# Designing a minibinder against a Cyanothece response regulator receiver

The target is a response regulator receiver protein from Cyanothece sp.

Target sequence: MKALIVDQCLLLGTLLSRDLQDLGIGAIAVDTIARAKTEILRSKPDVLITDLFFKDGDFLEFASYRELFPIILLTIHHDSIGSDELKKGVDTCLHKSVNPIPLLVVAEKLVERRRAATLCRPILSGKI

Starting binder: SKDRRELLKVLEKIMDLFDKGDNKEEKEEIRKELKRQVRKYEKRIKRKRDDGSEEDLMFYLIYKRLSRLMKNGDENARSIVREIYDLLKAQEDQ

Predicted structure:
């Protein structure tokens, strides 16, 4: 499994990527939407872990990538950020202080659900 | 910023400790300072009702990671501390 971390604070993104690498996961961190899009084209991740805002836009710039991989939003604030409107662009939202192990557990579950759903879709439509 | 310079000084103390090879009293003093800093920023984060303080979260997460590194004796701790220092300096120089 490979993770792409997009965090406007590159220091924090880099530290998280090292935590995930220490847990046996391929991980890379970038700090802008433009760099994230370039990295996705270069090497598709299994999961995207994004910040809320960037100097070049916000996390909704990644919404169309949900067809390719699950997206996790990490944010520091307010109990109400879990509104359905914000979640339409992502698969789940966690507090940015989350420890790496719980984060990895969530990421693995999302990736497994996506892979299971992909395999079942051809089976369910086997009449074609 | 004042908090950023304080963190840089803590990182320098840790790097100096690693270069000296060991001093258990100095290491324990640094671990106590790291715990105090973690508590300081934890309180700041809990007081705020909006997300206007991403810098406070950054300091919290860095100090928390440094506290873990100093407690566990990670063999990669020197390189990790140096990387944090270099990244923090690069942000300042922009």
């Amino acid at each position: 499994m490979k993770a792409l971390i997009v965090d406007q604070c590159l220091l924090l993104g880099t530290l998280l990527s090292r935590d995930l690498q220490d847990l046996g996961i391929g991980a890379i961190a970038v700090d802008t939407i433009a760099r994230a899009k370039t990295e996705i084209l270069r090497s598709k991740p299994d999961v995207l872990i994004t910040d809320l805002f960037f100097k070049d836009g916000d996390f909704l710039e990644f919404a169309s990538y949900r067809e390719l991989f699950p997206i996790i939003l990490l944010t520091i604030h307010h109990d109400s950020i879990g509104s359905d409107e914000l979640k339409k662009g992502v698969d789940t939202c966690l507090h940015k202080s989350v420890n790496p192990i719980p984060l990895l557990v969530v990421a693995e579950k999302l990736v497994e659900r996506r892979r299971a759903a992909t395999l079942c879709r051809p089976i369910l439509s086997g009449k074609i | 910023s004042k908090d950023r310079r304080e963190l840089l000084k803590v990182l320098e103390k840790i790097m100096d400790l690693f270069d000296k090879g060991d001093n258990k009293e100095e290491k324990e003093e640094i671990r106590k300072e790291l715990k105090r800093q973690v508590r300081k920023y934890e309180k700041r984060i809990k007081r705020k009702r909006d997300d206007g303080s991403e810098e406070d979260l950054m300091f919290y997460l860095i100090y928390k990671r440094l506290s873990r590194l100093m407690k566990n004796g990670d063999e990669n701790a020197r390189s990790i501390v140096r990387e944090i220092y270099d990244l923090l300096k690069a942000q300042e120089d922009q």

All structures and binding changes here come from a computer model judging predicted interfaces, and none is measured.

## Lys64 to Arg and Arg65 to His

With both mutations in binder helix 3, the modelled interaction gets much stronger. Arg64 keeps the lysine's hydrogen bond to target Asn99 and also reaches the backbone of Ser97 and Val98, plausibly because its guanidinium offers more donors. His65 stays against target Leu15 but loses the bond to its backbone, and holds Asp19 by a hydrogen bond instead of a salt bridge. Neither mutation can be credited alone. This variant becomes the parent.

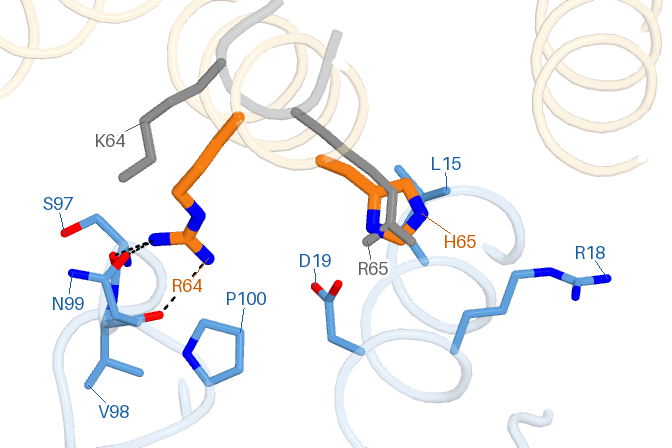
Lys64 to Arg and Arg65 to His near target Leu15, Asp19 and Ser97 to Pro100, with old side chains gray, new ones orange and target residues blue. In every panel, a dashed line is a polar contact in that particular model; only those that persist from model to model count as bonds in the text.

## Arg68 to Pro and Ile84 to Val

This variant is predicted to bind more weakly than the parent. Proline gives up Arg68's salt bridge to target Asp19 and its contact with Pro100, and may strain helix 3. In helix 4, the shorter Val84 still meets target Leu11 but no longer Leu15.

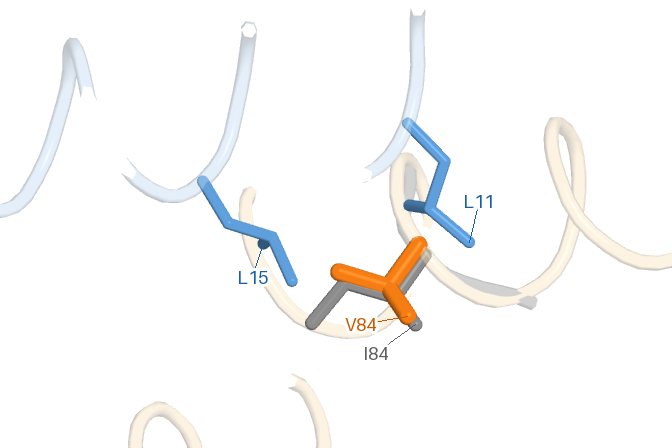
Ile84 to Val beside target Leu11 and Leu15.

## Arg64 to Ile and Leu87 to Lys

The modelled interaction gets much weaker, and the binder has no reliable placement. Isoleucine cannot make Arg64's hydrogen bonds to the target's Ser97 to Asn99 loop. Lysine puts a charge where Leu87 lies against the nonpolar target Leu11. Either could be responsible.

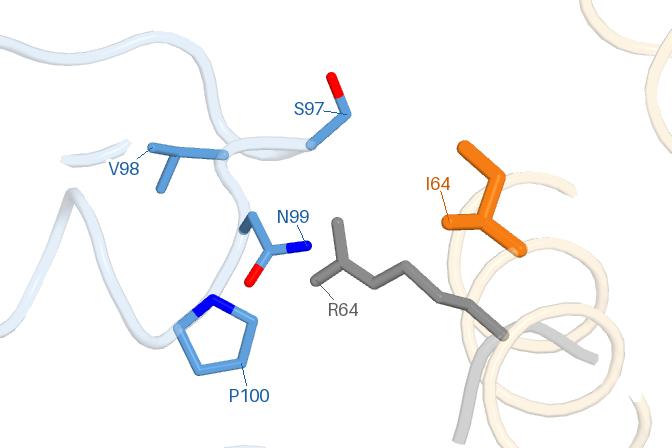
Arg64 to Ile near target Ser97, Val98, Asn99 and Pro100.

## Asp50 to His and Glu83 to Ile

Predicted binding falls sharply, leaving the complex uncertain. In the parent, the binder's loop residue Asp50 rests against target His77 and Asp79 and hydrogen bonds to Ser80, an arrangement that a bulkier ring may not fit. Isoleucine cannot replace Glu83's salt bridge to target Arg18.

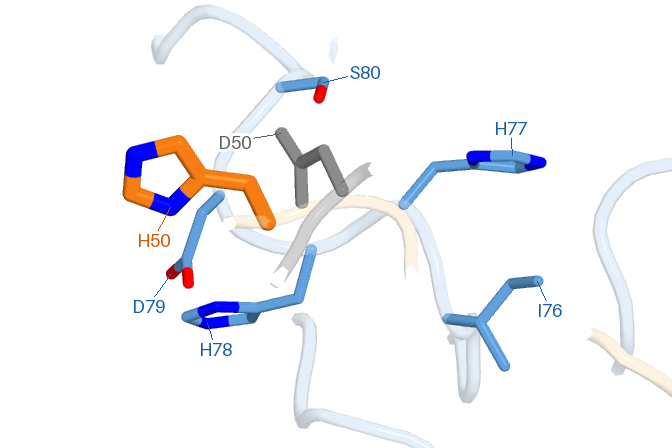
Asp50 to His beside target Ile76 to Ser80.

## Ile62 to Val and Ile84 to Phe

The pair weakens the modelled interaction. Both positions still touch target Leu11 and Leu15, and binder Met58 and Leu87 even gain contacts with target Leu11 and Thr14, respectively. The contacts do not explain the loss, though side-chain shape may matter on this nonpolar patch.

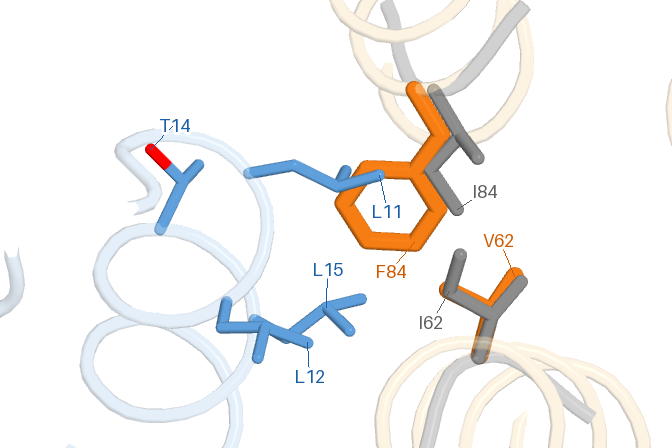
Ile62 to Val and Ile84 to Phe near target Leu11 and Leu15.

## Ile80 to Leu and Ile84 to Gln

Much weaker binding is predicted. Binder Leu80 keeps its contact with target Arg18 and adds Thr14, but the polar Gln84 loses Leu15, retaining only Leu11. The salt bridge from binder Glu83 to target Arg18 also disappears. Smaller, larger and polar replacements for Ile84 have now all accompanied losses, suggesting that isoleucine fits well here.

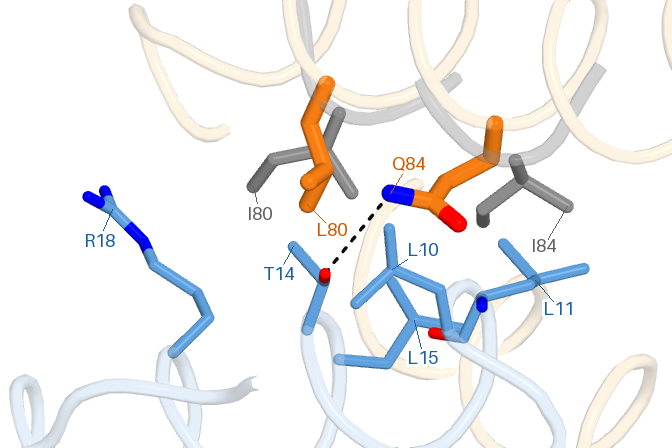
Ile80 to Leu and Ile84 to Gln near target Leu11, Thr14, Leu15 and Arg18, with the old binder laid onto the new pose.

## Ile45 to Val and Arg64 to Asn

Here the modelled interaction gets much weaker. Val45, in helix 2, loses a marginal contact with target His95. Asn64 can form hydrogen bonds but is probably too short to stand in for arginine, and it only grazes target Asn99. Binder Asp50 also loses contacts with target His77, Asp79 and the Ser80 backbone.

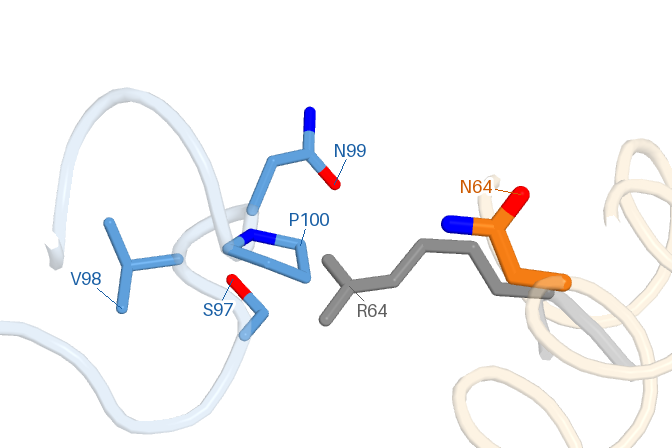
Arg64 to Asn near target Ser97 to Pro100.

## Met58 to Ile and Leu61 to Asn

This variant is predicted to bind more tightly. Where Met58 meets only target Leu12, the branched Ile58 lies against Cys9, Leu11 and Leu12, which may fill this nonpolar site better. Asn61 keeps the leucine's contact with Leu12 despite being polar.

Farther away, binder Arg49 gains contact with target His95, and Asp50 gains hydrogen bonds to His95 and the His78 backbone while losing one to the Ser80 side chain. The gain may therefore reflect a broader adjustment. This variant is the new parent.

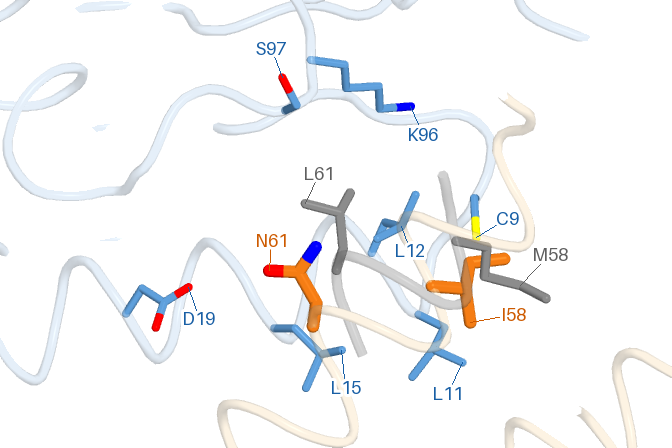
Met58 to Ile and Leu61 to Asn near target Cys9, Leu11 and Leu12.

## Leu57 to Phe and Glu83 to Arg

The modelled interaction is far weaker, with no dependable binding arrangement. Leu57, in helix 3, sits against target Leu12, Lys96 and Ser97, where an aromatic ring may fit poorly. At position 83, the charge reversal replaces attraction to target Arg18 with likely repulsion.

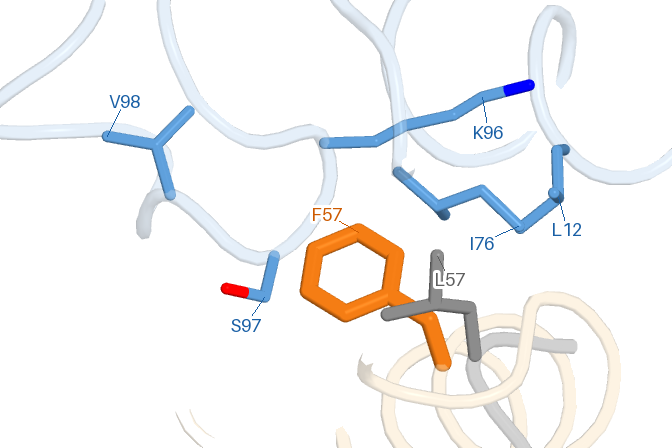
Leu57 to Phe near target Leu12, Lys96 and Ser97, with the variant laid onto the parent's pose.

## Glu54 to Asn and Ile58 to Gly

Predicted binding drops steeply, and the model cannot place the binder with confidence. Neutral asparagine would relieve Glu54's like-charge approach to target Asp7 and Asp51, but forfeits its salt bridge to Lys96. Glycine removes the side chain covering target Cys9, Leu11 and Leu12, and also tends to destabilize helices.

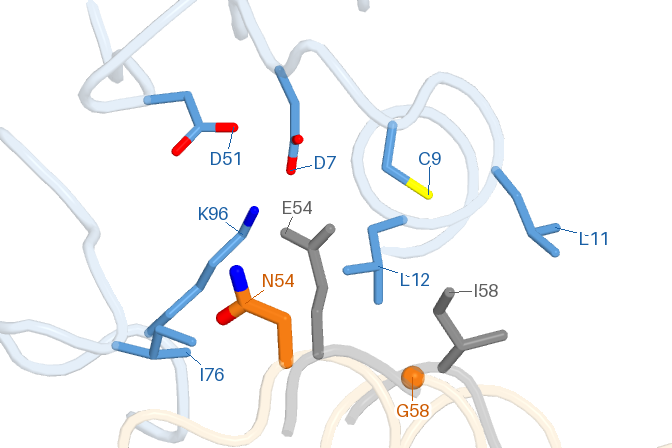
Glu54 to Asn and Ile58 to Gly near target Asp7, Cys9, Leu12 and Lys96, with the variant laid onto the parent's pose.

## Ile62 to Tyr and Arg64 to Val

These mutations make the modelled interaction much weaker and its geometry uncertain. In the current parent, Arg64 forms a salt bridge with target Asp19 and touches Pro100, and valine has neither its charge nor its reach. Ile62 only brushes target Leu11 and Leu15, but tyrosine may be too bulky for that gap.

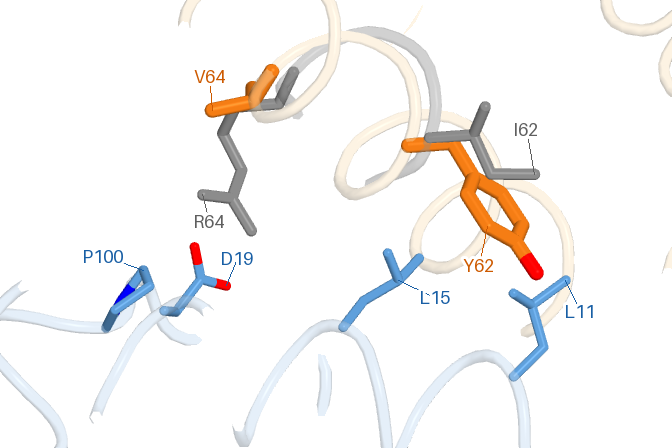
Ile62 to Tyr and Arg64 to Val near target Leu11, Leu15, Asp19 and Pro100, with the variant laid onto the parent's pose.

## Leu57 to Val and Arg64 to Trp

The variant is predicted to bind much more weakly. Val57 keeps target Lys96 and picks up Ile76, but loses Leu12 and Ser97. Trp64 hydrogen bonds to target Asn99 and lies against Pro100, yet cannot form the Asp19 salt bridge. Binder Arg49 and Asp50 also lose their hold on target His95.

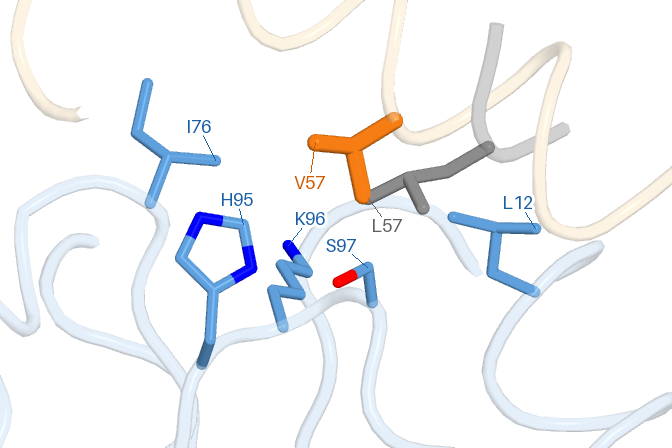
Leu57 to Val near target Leu12, Ile76, Lys96 and Ser97.

## Arg49 to Lys and Leu57 to Phe

Again the modelled interaction gets much weaker. Although still positive, Lys49 keeps neither arginine's salt bridge to target Asp79 nor its contact with His95. Neighbouring Asp50 loses hydrogen bonds to the target backbone at His78 and Ser80. Phe57, like Val57, exchanges target Leu12 for Ile76, suggesting that leucine's shape helps hold this position on Leu12.

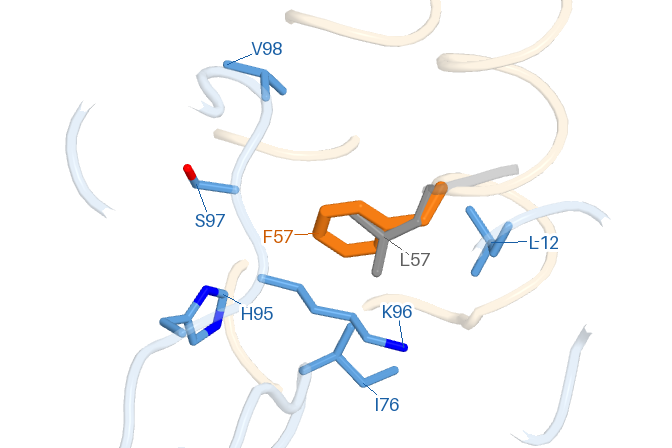
Leu57 to Phe near target Leu12, Ile76, Lys96 and Ser97.

## Ile45 to Gln and Arg64 to Glu

A large loss of binding is predicted. Gln45 drops a faint contact with target Ser97. Glu64 makes no lasting target contact, as might be expected when an acid replaces the partner of target Asp19. New contacts from binder Tyr60, Asn61 and Ile62 do not compensate.

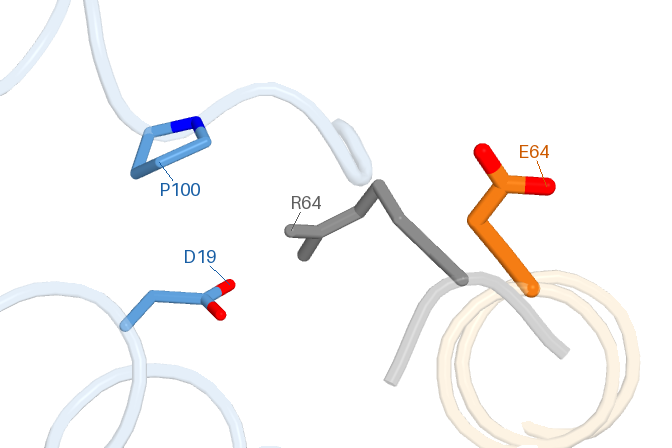
Arg64 to Glu near target Asp19 and Pro100.

## Arg49 to Ala, Asp50 to Gly and Ser67 to Gly

Together these greatly weaken the modelled interaction, and no trustworthy placement emerges. The binder loop loses both side chains that engage target His95 and the His77 to Ser80 stretch. Ser67 has no stable target contact, though glycine there could loosen helix 3.

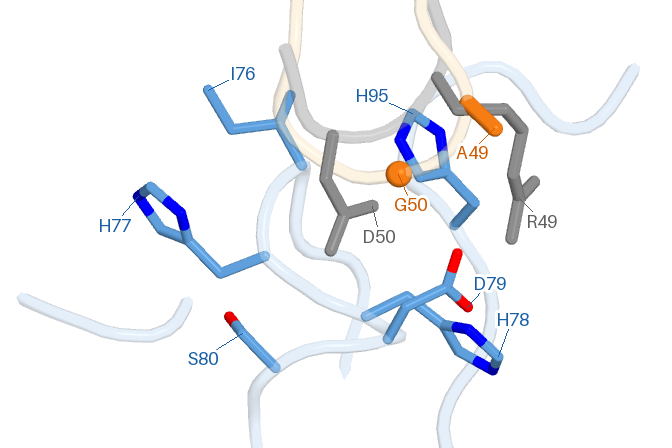
Arg49 to Ala and Asp50 to Gly near target His77 to Ser80 and His95, with the variant laid onto the parent's pose.

## Asp50 to Gly and Glu83 to Val

Binding is predicted to be much weaker, again without a reliable complex. Arg49 remains, but glycine removes the carboxylate that can accept hydrogen bonds from target His95 and the backbone of His78 to Ser80. Those bonds may outweigh Asp50's unfavorable closeness to target Asp79. Valine also removes the salt bridge to target Arg18, so the two effects cannot be separated.

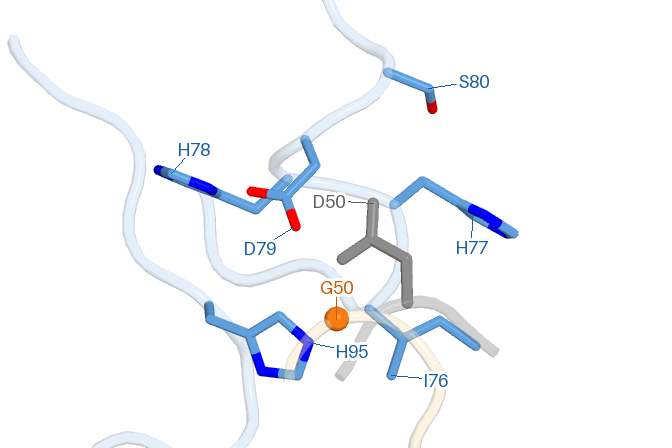
Asp50 to Gly near target His77 to Ser80 and His95.

## Asp3 to Glu, Tyr41 to Phe and Lys48 to Ile

The modelled interaction gets stronger, and the mutations are kept. These positions, in helices 1 and 2, make no steady contact with the target before or after. Elsewhere, binder Ile62 settles against target Leu11 and Leu87 reaches Leu10, while Ile58 loses Leu11 and Asp50 loses its bond to the His78 backbone. An indirect effect on the binder's fold is possible, but the contacts give no clear explanation.

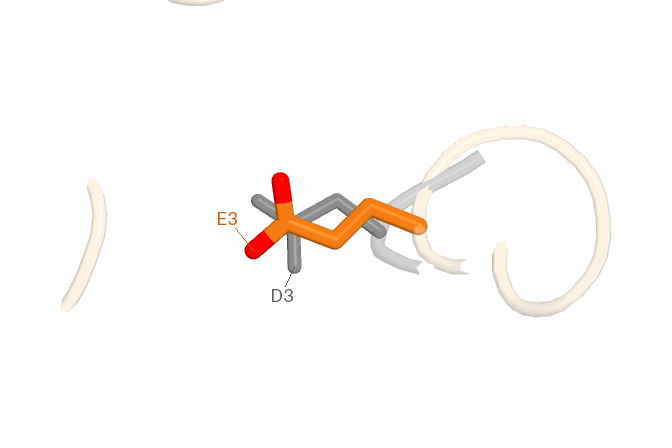
Asp3 to Glu, with no target residue close enough to be drawn.

## What this target wants from a binder

The best design carries Asp3 to Glu, Tyr41 to Phe, Lys48 to Ile, Met58 to Ile, Leu61 to Asn, Lys64 to Arg and Arg65 to His. It is predicted to bind much more tightly than the starting binder, with a confidently modelled interface.

Final binder: SKERRELLKVLEKIMDLFDKGDNKEEKEEIRKELKRQVRKFEKRIKRIRDDGSEEDLIFYNIYRHLSRLMKNGDENARSIVREIYDLLKAQEDQ

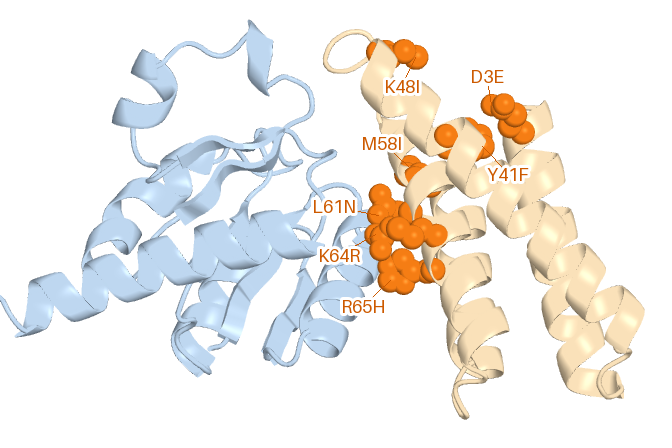
The whole final complex, with the target pale blue, the binder pale orange and side chains that differ from the start as orange spheres.

The predictions favor medium-sized aliphatic side chains over the target's nonpolar patch of Cys9, Leu10, Leu11, Leu12 and Leu15. The binder supplies Leu57, Ile58 and Ile62 from helix 3, and Ile84, Leu87 and Leu88 from helix 4. Position 61 accommodates polar asparagine.

Around that patch, they favor complementary charges and hydrogen bonds. Binder Arg64, His65 and Arg68 engage target Asp19, with Arg68 also reaching Asp22. Binder Glu83 pairs with target Arg18, and Glu54 with Lys96. In the binder loop, Arg49 pairs with target Asp79, while Asp50 hydrogen bonds to His95 and the backbone of Asp79 and Ser80.

The predictions argue against replacing Arg64, Arg49, Asp50 or Glu83, and especially against placing like charges opposite target Asp19 or Arg18. They also disfavor shrinking the aliphatic residues or making them aromatic, putting polar side chains at 84 or 87, and adding glycine or proline to helix 3. Because every variant combines mutations, these preferences are inferences, best supported where several variants agree.